Antibody substitutions against a Strongyloidea phosphoribosyltransferase domain-containing protein

The target was a phosphoribosyltransferase domain-containing protein from Strongyloidea: MAHRRVLLLYPVVSTGTTVLKAISALMDSKVEEENIYLTTLFITPHSIKTICKKFPRVTVITSDVTTGVPYSFAMKYFGTD

The starting antibody Fv, numbered sequentially along each chain, was: VH: EVQLVESGGGLIQPGGSLRLSCAASGLTVGDYSMSWVRQAPGKGLEWVSVILGSGRIYYADSVKGRFTISRDNSKNTLYLQMNSLRAEDTAVYYCARLSVYESSWGQGTLVTVSS VL: DIQMTQSPSSLSASVGDRVTITCQASQDDVFFINWYQQKPGKAPKLLIYDTSSLHTGVPSRFSGSGSGTDFTFTISSLQPEDIATYYCQQYDPRSSTFGQGTRLEIK

The predicted pose of the binder on its target:
């Protein structure tokens, strides 16, 4: 149970509040902190700082750390209208 | 419905030991984080310890090394072993199920540490 | 460790008054802020979770707000049954920190 790896998928992380709730709920339900992997396309510097401070054992995998314009960058980079 | 019933409180001399029990119904103790929170007479709430659903354990600094939280899943019961008790450990001890959005508490059991 | 400082430590108000209690965190990266009511001889009861969400069955006269380090609990129209001590809590899955409490009395 405690060895189960969990992948959290959040394409855009702005404030990090929803991610903090998800990580906390997983830890309440038998998931070890070090087995949680947060996967994003874009995450703000504020959010990554907060998440890493609160949960230093969570692994963060992201395409980009960006301030304030994740929608514009995603539209340009991933080729949709 | 979640019900938590504490027992094992009483009067003990400084340096003594007590084991508190919390019998649970309406939840499975082994599946969720379970906590002890205490309240000294006339004072506020103080978190003491938690055992996570994974089995990982954390303690408040004031009790680390003296108190041991544990659970017995076959009896659906949470325990707090309290050793080397001090006068400042005098409190009502609550068993609690605390999470992001839930809060279930027992009615507490009084521990008095006095000569 | 995050410290939670409540103000005021005690408060007297009349039925119908708006009551405000504040809670200040020692750091600006708190997890979840909850508010509890405790009546004499009883276990604490959760009123507000995650800053502003009303727990099931809690009357709408209770509310919460705040961000950063500053959090507020409000009773919009005080009722006689609201005599209690109120606590804020910073919830962390690995620990919790409670404010020292605010004792509320009816004048």
């Amino acid at each position: 149970m405690a060895h189960r790896r969990v992948l959290l998928l959040y394409p855009v992380v702005s404030t990090g509040t929803t991610v903090l709730k998800a990580i906390s709920a997983l830890m309440d339900s038998k998931v070890e902190e070090e087995n949680i992997y947060l996967t994003t396309l874009f995450i703000t510097p504020h959010s990554i700082k907060t998440i890493c401070k609160k949960f230093p054992r969570v692994t963060v995998i992201t395409s980009d750390v960006t301030t304030g314009v994740p929608y514009s960058f995603a539209m340009k980079y991933f080729g949709t209208d | 419905e979640v019900q938590l019933v504490e027992s094992g409180g009483g009067l003990i001399q400084p340096g003594g030991s007590l084991r508190l029990s919390c019998a649970a119904s309406g939840l499975t103790v082994g599946d969720y984080s379970m906590s002890w929170v205490r309240q000294a007479p006339g004072k506020g709430l103080e978190w003491v310890s938690v055992i996570l659903g994974s089995g990982r354990i954390y303690y408040a600094d004031s009790v680390k090394g003296r108190f041991t939280i544990s659970r017995d899943n076959s009896k659906n019961t949470l325990y707090l072993q309290m050793n080397s008790l001090r006068a400042e450990d005098t409190a009502v001890y609550y068993c609690a199920r605390l999470s992001v959005y839930e809060s279930s508490w027992g009615q507490g059991t009084l521990v008095t540490v006095s000569s | 460790d995050i410290q939670m400082t409540q103000s005021p430590s005690s408060l007297s108000a009349s039925v119908g008054d708006r009551v405000t209690i504040t809670c200040q965190a020692s750091q600006d990266d708190v997890f979840f802020i909850n508010w509890y009511q405790q009546k004499p001889g009883k276990a604490p009861k959760l009123l507000i979770y995650d800053t502003s969400s009303l727990h099931t069955g809690v009357p709408s006269r209770f509310s919460g707000s705040g961000s950063g380090t500053d959090f507020t609990f409000t009773i919009s129209s005080l009722q006689p049954e609201d005599i209690a001590t109120y606590y804020c809590q910073q919830y962390d899955p690995r620990s919790s920190t409670f404010g020292q409490g605010t004792r509320l009395e009816i004048k």

All the structures and binding effects described here were predicted by computation, and none was measured.

The first design carried light p.Phe32Trp in CDR-L1, where phenylalanine had rested against target Leu20, Lys21 and Ser24, all helical residues. Predicted affinity was higher, and this design became the reference. Tryptophan kept those contacts and reached target Phe55, so its broader ring probably covered the patch more fully. Nearby, light Asp28 replaced light Asp29 as the partner of target Lys53, and light Asp92 paired with target Lys54.

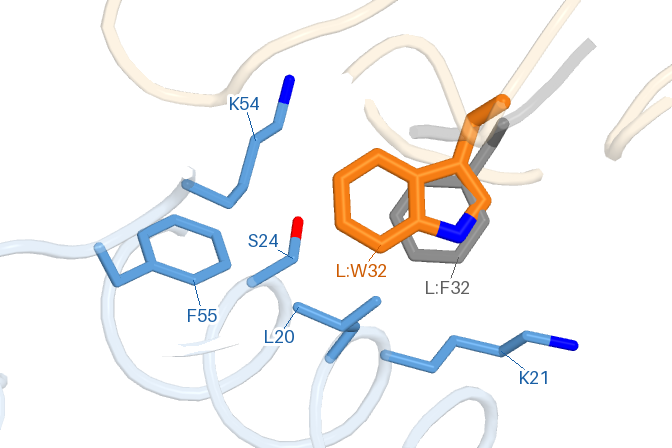
Light p.Phe32Trp with target Leu20, Lys21, Ser24, Lys54 and Phe55, showing the old side chain in gray, the new in orange and the target in blue. Only one of the repeated predictions is pictured each time, with dashes for its possible hydrogen bonds; the description keeps to bonds found in a majority of the models.

Next came heavy p.Gly53Glu in CDR-H2 with heavy p.Leu98Asn in CDR-H3. The glycine had shared a backbone hydrogen bond with target Ser29, while the leucine only grazed target Asp28. This was a far poorer predicted binder than the reference, and it could not be placed reliably on the target. Glutamate may have crowded a close backbone approach, though the asparagine could also have been responsible.

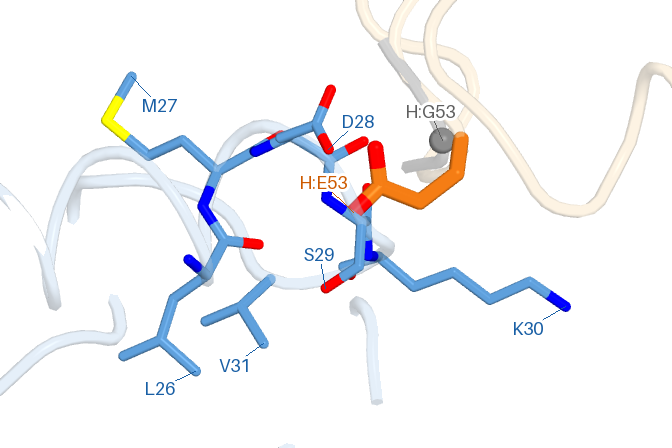
Heavy p.Gly53Glu, laid onto the earlier design's pose, with target Leu26 through Val31.

Heavy p.Ser54Arg changed the neighboring serine, which had also bonded backbone to backbone with target Ser29 and leaned on Lys30. Predicted affinity was much lower. Arginine touched target Lys30 and Glu32 and bonded to the backbone of Ala2, but the Ser29 bond disappeared, as did the hydrogen bond from light Asp29 to target Lys54. The long side chain may have disturbed how the antibody sat.

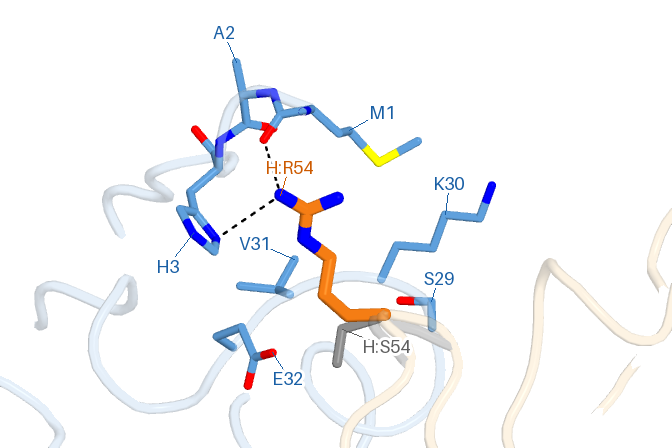
Heavy p.Ser54Arg with target Ala2 and Ser29 through Glu32.

In CDR-L3, light p.Tyr91Phe removed the hydroxyl from a ring that brushed target Ser24, Asp28 and Lys54. Predicted affinity was essentially unchanged, and the reference stayed. Phenylalanine still skimmed Ser24 and Lys54, suggesting that the hydroxyl contributed little.

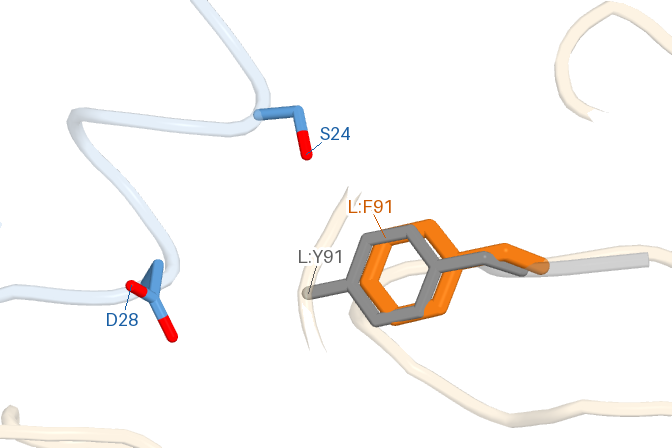
Light p.Tyr91Phe with target Ser24 and Asp28.

Light p.Asp28Glu lengthened the CDR-L1 acid that formed a salt bridge with target Lys53. The design was about as good a predicted binder as the reference, which it did not replace. Glutamate found no lasting partner, while light Val30 gained a backbone hydrogen bond to target Lys54. Either the salt bridge mattered little or the loop's adjustment compensated.

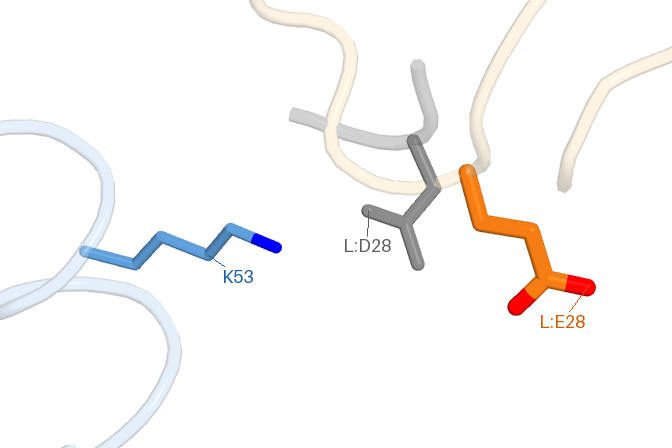
Light p.Asp28Glu with target Lys53.

Light p.Pro93Leu replaced a CDR-L3 proline lying against target Ser24, Met27 and Phe55. Predicted affinity came out lower. Leucine kept Met27 and met target Asp28, but gave up Ser24 and Phe55. Proline's compact ring probably fitted this largely nonpolar surface better, and may also have held the loop in shape.

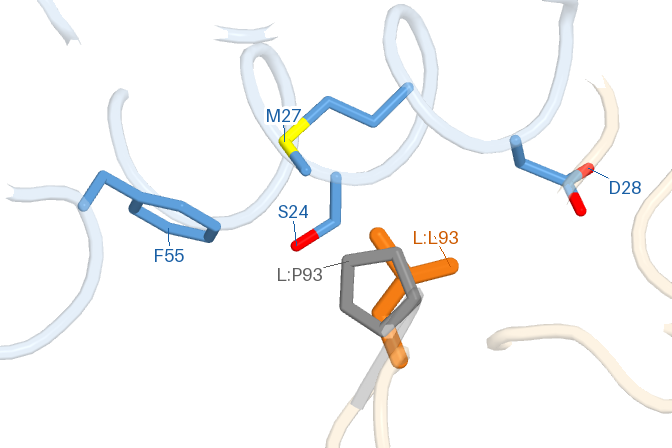
Light p.Pro93Leu with target Ser24, Met27, Asp28 and Phe55.

Another design combined light p.Asp50Leu in CDR-L2 with light p.Tyr91Ser. The aspartate had formed a salt bridge with target Lys21, and the tyrosine had touched the target only lightly. Together they gave a much poorer predicted binder. Leucine lay against Lys21 without balancing its charge, serine had no persistent contact, and light Trp32 lost target Phe55. Both the missing charge pair and the missing ring could have contributed.

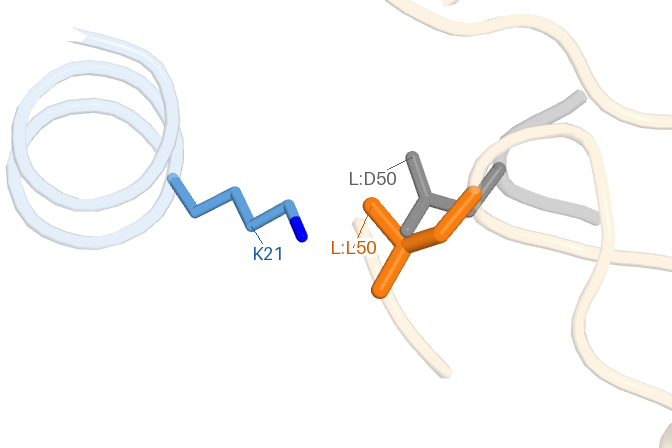
Light p.Asp50Leu with target Lys21.

Heavy p.Ser54Thr added a methyl group to the serine beside target Ser29 and Lys30. Predicted affinity was lower than for the reference. Threonine lay along target Lys30, Val31 and Glu32 but, like arginine, lost the backbone bond to Ser29. The small serine apparently allowed an approach worth more than the extra packing.

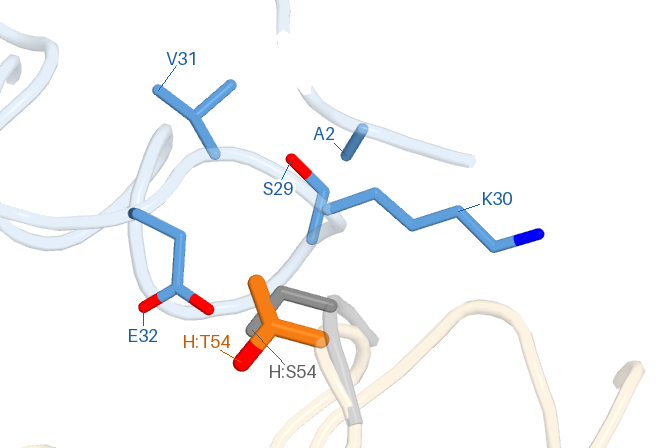
Heavy p.Ser54Thr with target Ala2 and Ser29 through Glu32.

Heavy p.Asp31Tyr in CDR-H1 was paired with light p.Asp28Gln. These aspartates had formed salt bridges with target Lys30 and Lys53, respectively. The result was a poorer predicted binder. Tyrosine touched Lys30 without pairing with its charge, and glutamine held no stable contact. Because light Asp29 took over Lys53, the lost Lys30 bridge seemed the likelier cause, although neither substitution was tested alone.

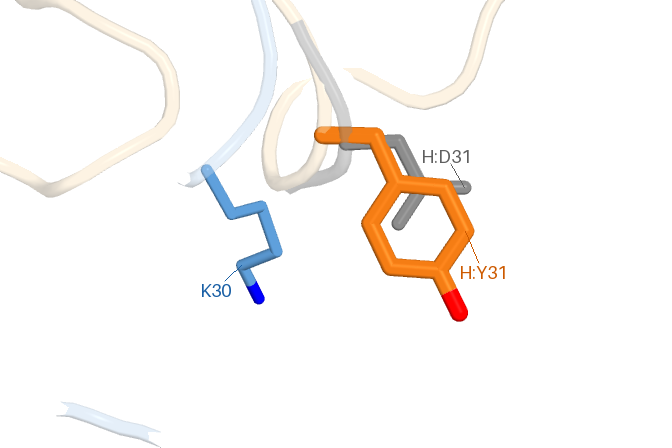
Heavy p.Asp31Tyr with target Lys30.

The following design joined the reversion light p.Trp32Phe to light p.Arg94Tyr in CDR-L3. Tryptophan had covered target Leu20, Lys21, Ser24 and Phe55. Arginine had lain across target Met27 and Phe55, paired with Glu33 and bonded to the backbone of Lys54, despite that lysine's like charge. Predicted affinity was lower. Phenylalanine reached only Leu20 and Lys21, while tyrosine kept arginine's packing but offered Glu33 just a hydrogen bond. Since phenylalanine had already fared worse than tryptophan, the tyrosine's share remained unclear.

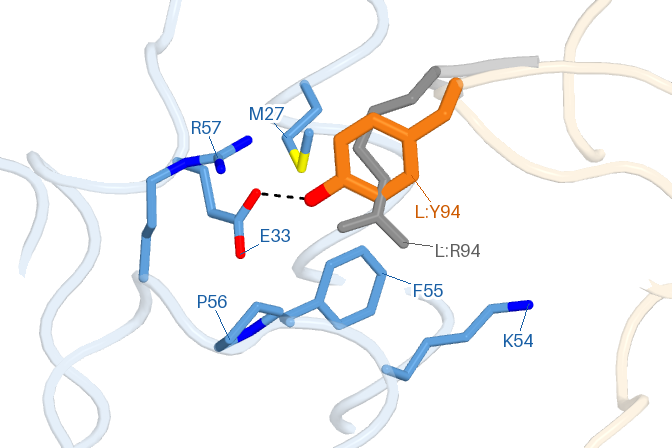
Light p.Arg94Tyr with target Met27, Glu33 and Lys54 through Arg57.

Light p.Arg94Ile altered that same arginine alone, with its contacts to target Met27, Glu33, Lys54 and Phe55. This time predicted affinity was far lower. Isoleucine merely grazed Met27, and CDR-L1 lost contacts with target Lys53 and Lys54. Arginine probably suited the site because its long stem packed against nonpolar residues while its charged tip reached polar partners, a combination isoleucine could not supply.

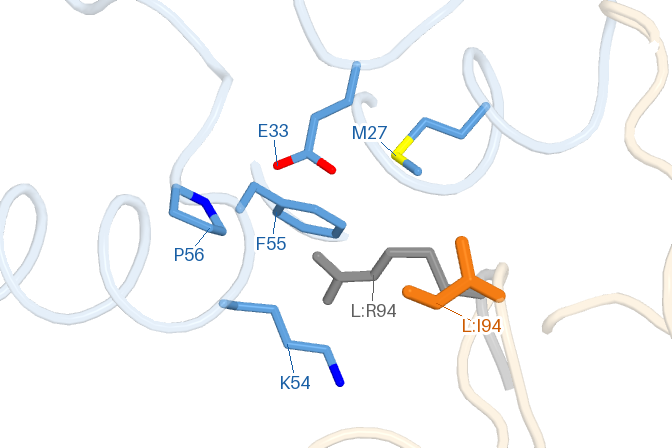
Light p.Arg94Ile with target Met27, Glu33, Lys54, Phe55 and Pro56.

Heavy p.Arg97Tyr in CDR-H3 came together with light p.Asp28Gln. The arginine had formed a salt bridge with target Asp28, and the light-chain aspartate with target Lys53. This design was a poorer predicted binder than the reference. Tyrosine touched and hydrogen-bonded to target Asp28, glutamine again lacked a partner, and heavy Gly53 lost its bond to target Ser29. A neutral ring may have served the acid less well than arginine, but the substitutions could not be separated.

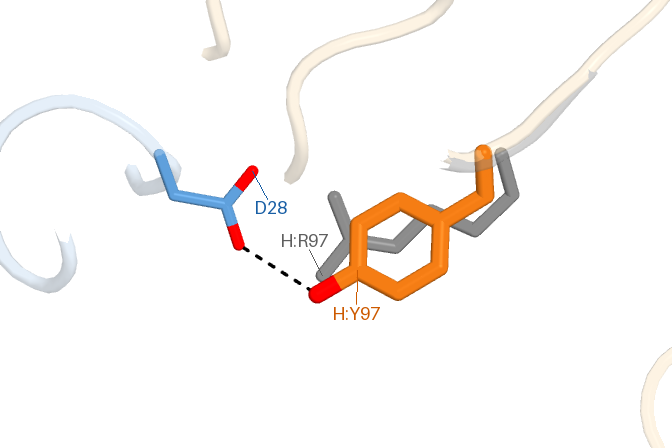
Heavy p.Arg97Tyr with target Asp28.

Heavy p.Arg56Asn in CDR-H2 was tried with light p.Tyr91Ser. The arginine had bridged target Glu32 and Glu34 near the like-charged Arg57, whereas the tyrosine's contacts were marginal. Predicted affinity was lower for the pair. Asparagine scarcely reached Glu32, so lost charge pairing was a plausible cause. However, light Trp32 lost target Phe55 in both designs with light Ser91, hinting that the ring at 91 supported the tryptophan.

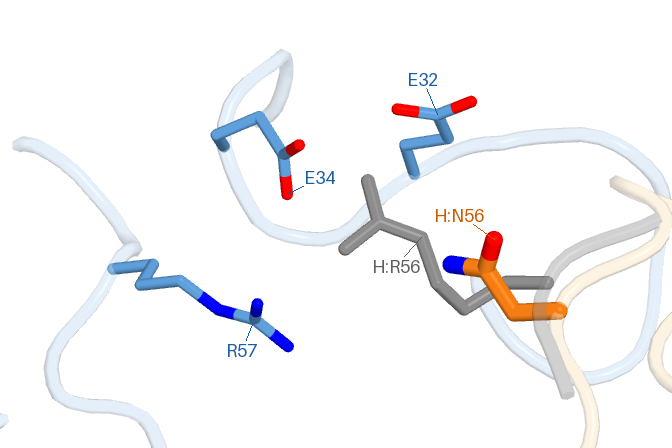
Heavy p.Arg56Asn with target Glu32, Glu34 and Arg57.

Heavy p.Ile57Thr in CDR-H2 accompanied heavy p.Val100Leu in CDR-H3. The isoleucine had no regular target contact, and the valine just brushed target Ser24. The design was a better predicted binder and became the reference, carrying both substitutions forward. Leucine settled against target Lys21 and Ser24, and heavy Gly53 gained a backbone bond to target Asp28. Leucine's longer reach was the more obvious explanation, though an indirect effect of threonine, which stayed off the target, remained possible.

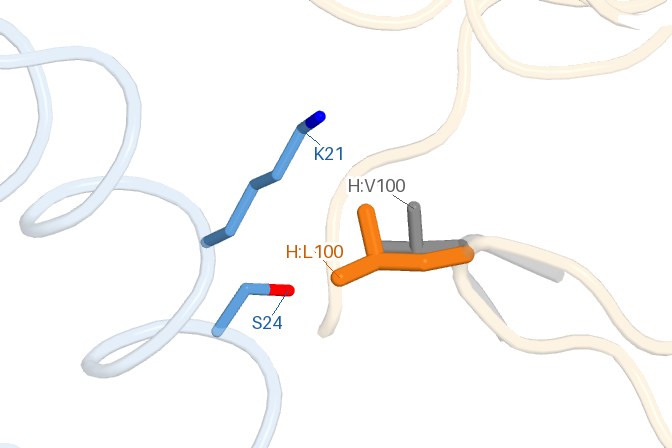
Heavy p.Val100Leu with target Lys21 and Ser24.

Heavy p.Leu52Asn made a CDR-H2 residue polar where it had skimmed target Met27, Asp28 and Ser29. Predicted affinity was about the same, so the reference was retained. Asparagine touched the same residues just as faintly, suggesting that little depended on this side chain being nonpolar.

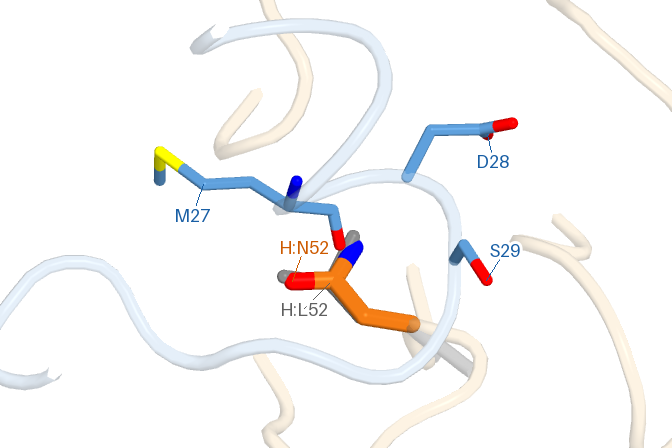
Heavy p.Leu52Asn with target Met27, Asp28 and Ser29.

Heavy p.Ser33Gly removed the side chain of a CDR-H1 serine that hydrogen-bonded to target Asp28, partly backbone to backbone. Predicted affinity was higher, making this design the reference. Glycine held Asp28 through its backbone alone, and heavy Tyr32 now rested on target Asp28 and Ser29. Losing the side chain probably let the loop sit closer.

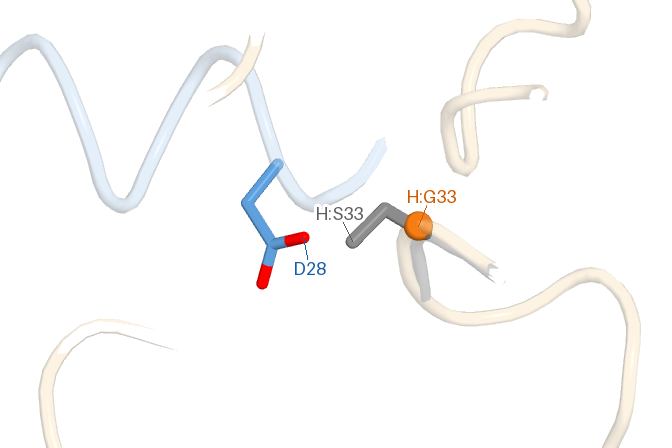
Heavy p.Ser33Gly with target Asp28.

That design was the best overall, a far better predicted binder than the start, with a confidently modelled interface. It carried light p.Phe32Trp and heavy p.Ser33Gly, p.Ile57Thr and p.Val100Leu: VH: EVQLVESGGGLIQPGGSLRLSCAASGLTVGDYGMSWVRQAPGKGLEWVSVILGSGRTYYADSVKGRFTISRDNSKNTLYLQMNSLRAEDTAVYYCARLSLYESSWGQGTLVTVSS VL: DIQMTQSPSSLSASVGDRVTITCQASQDDVFWINWYQQKPGKAPKLLIYDTSSLHTGVPSRFSGSGSGTDFTFTISSLQPEDIATYYCQQYDPRSSTFGQGTRLEIK

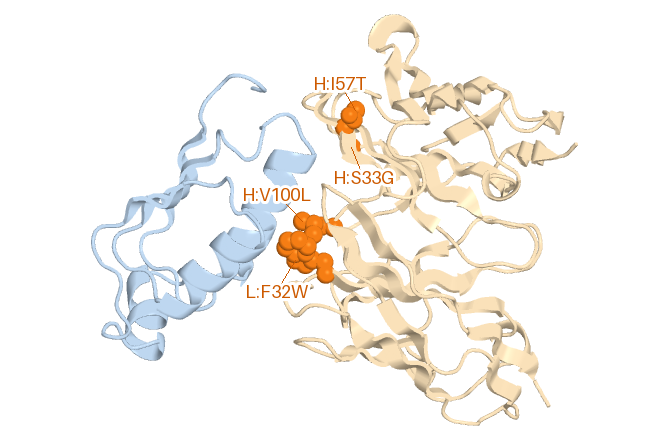
The final complex, with the target pale blue, the binder pale orange and side chains differing from the start as orange spheres.

For this target, the predictions favored close packing on the surface formed by Leu20, Lys21, Ser24, Met27 and Phe55, using tryptophan at light 32, proline at light 93 and probably leucine at heavy 100. Light 94 was best served by arginine, which combined packing with a salt bridge to target Glu33. Along target Asp28 through Lys30, they favored small residues that permitted backbone hydrogen bonds: glycine at heavy 33, serine at heavy 54 and, less certainly, glycine at heavy 53.

On the evidence of paired substitutions, they also leaned toward keeping complementary charges: heavy Asp31 for target Lys30, light Asp50 for target Lys21, heavy Arg56 for target Glu32 and Glu34, and heavy Arg97 for target Asp28. Conservative substitutions at light 28 and 91 were tolerated, as was asparagine at heavy 52. The predictions argued against adding bulk beside target Ser29, neutralizing those charged residues and, tentatively, removing the ring at light 91.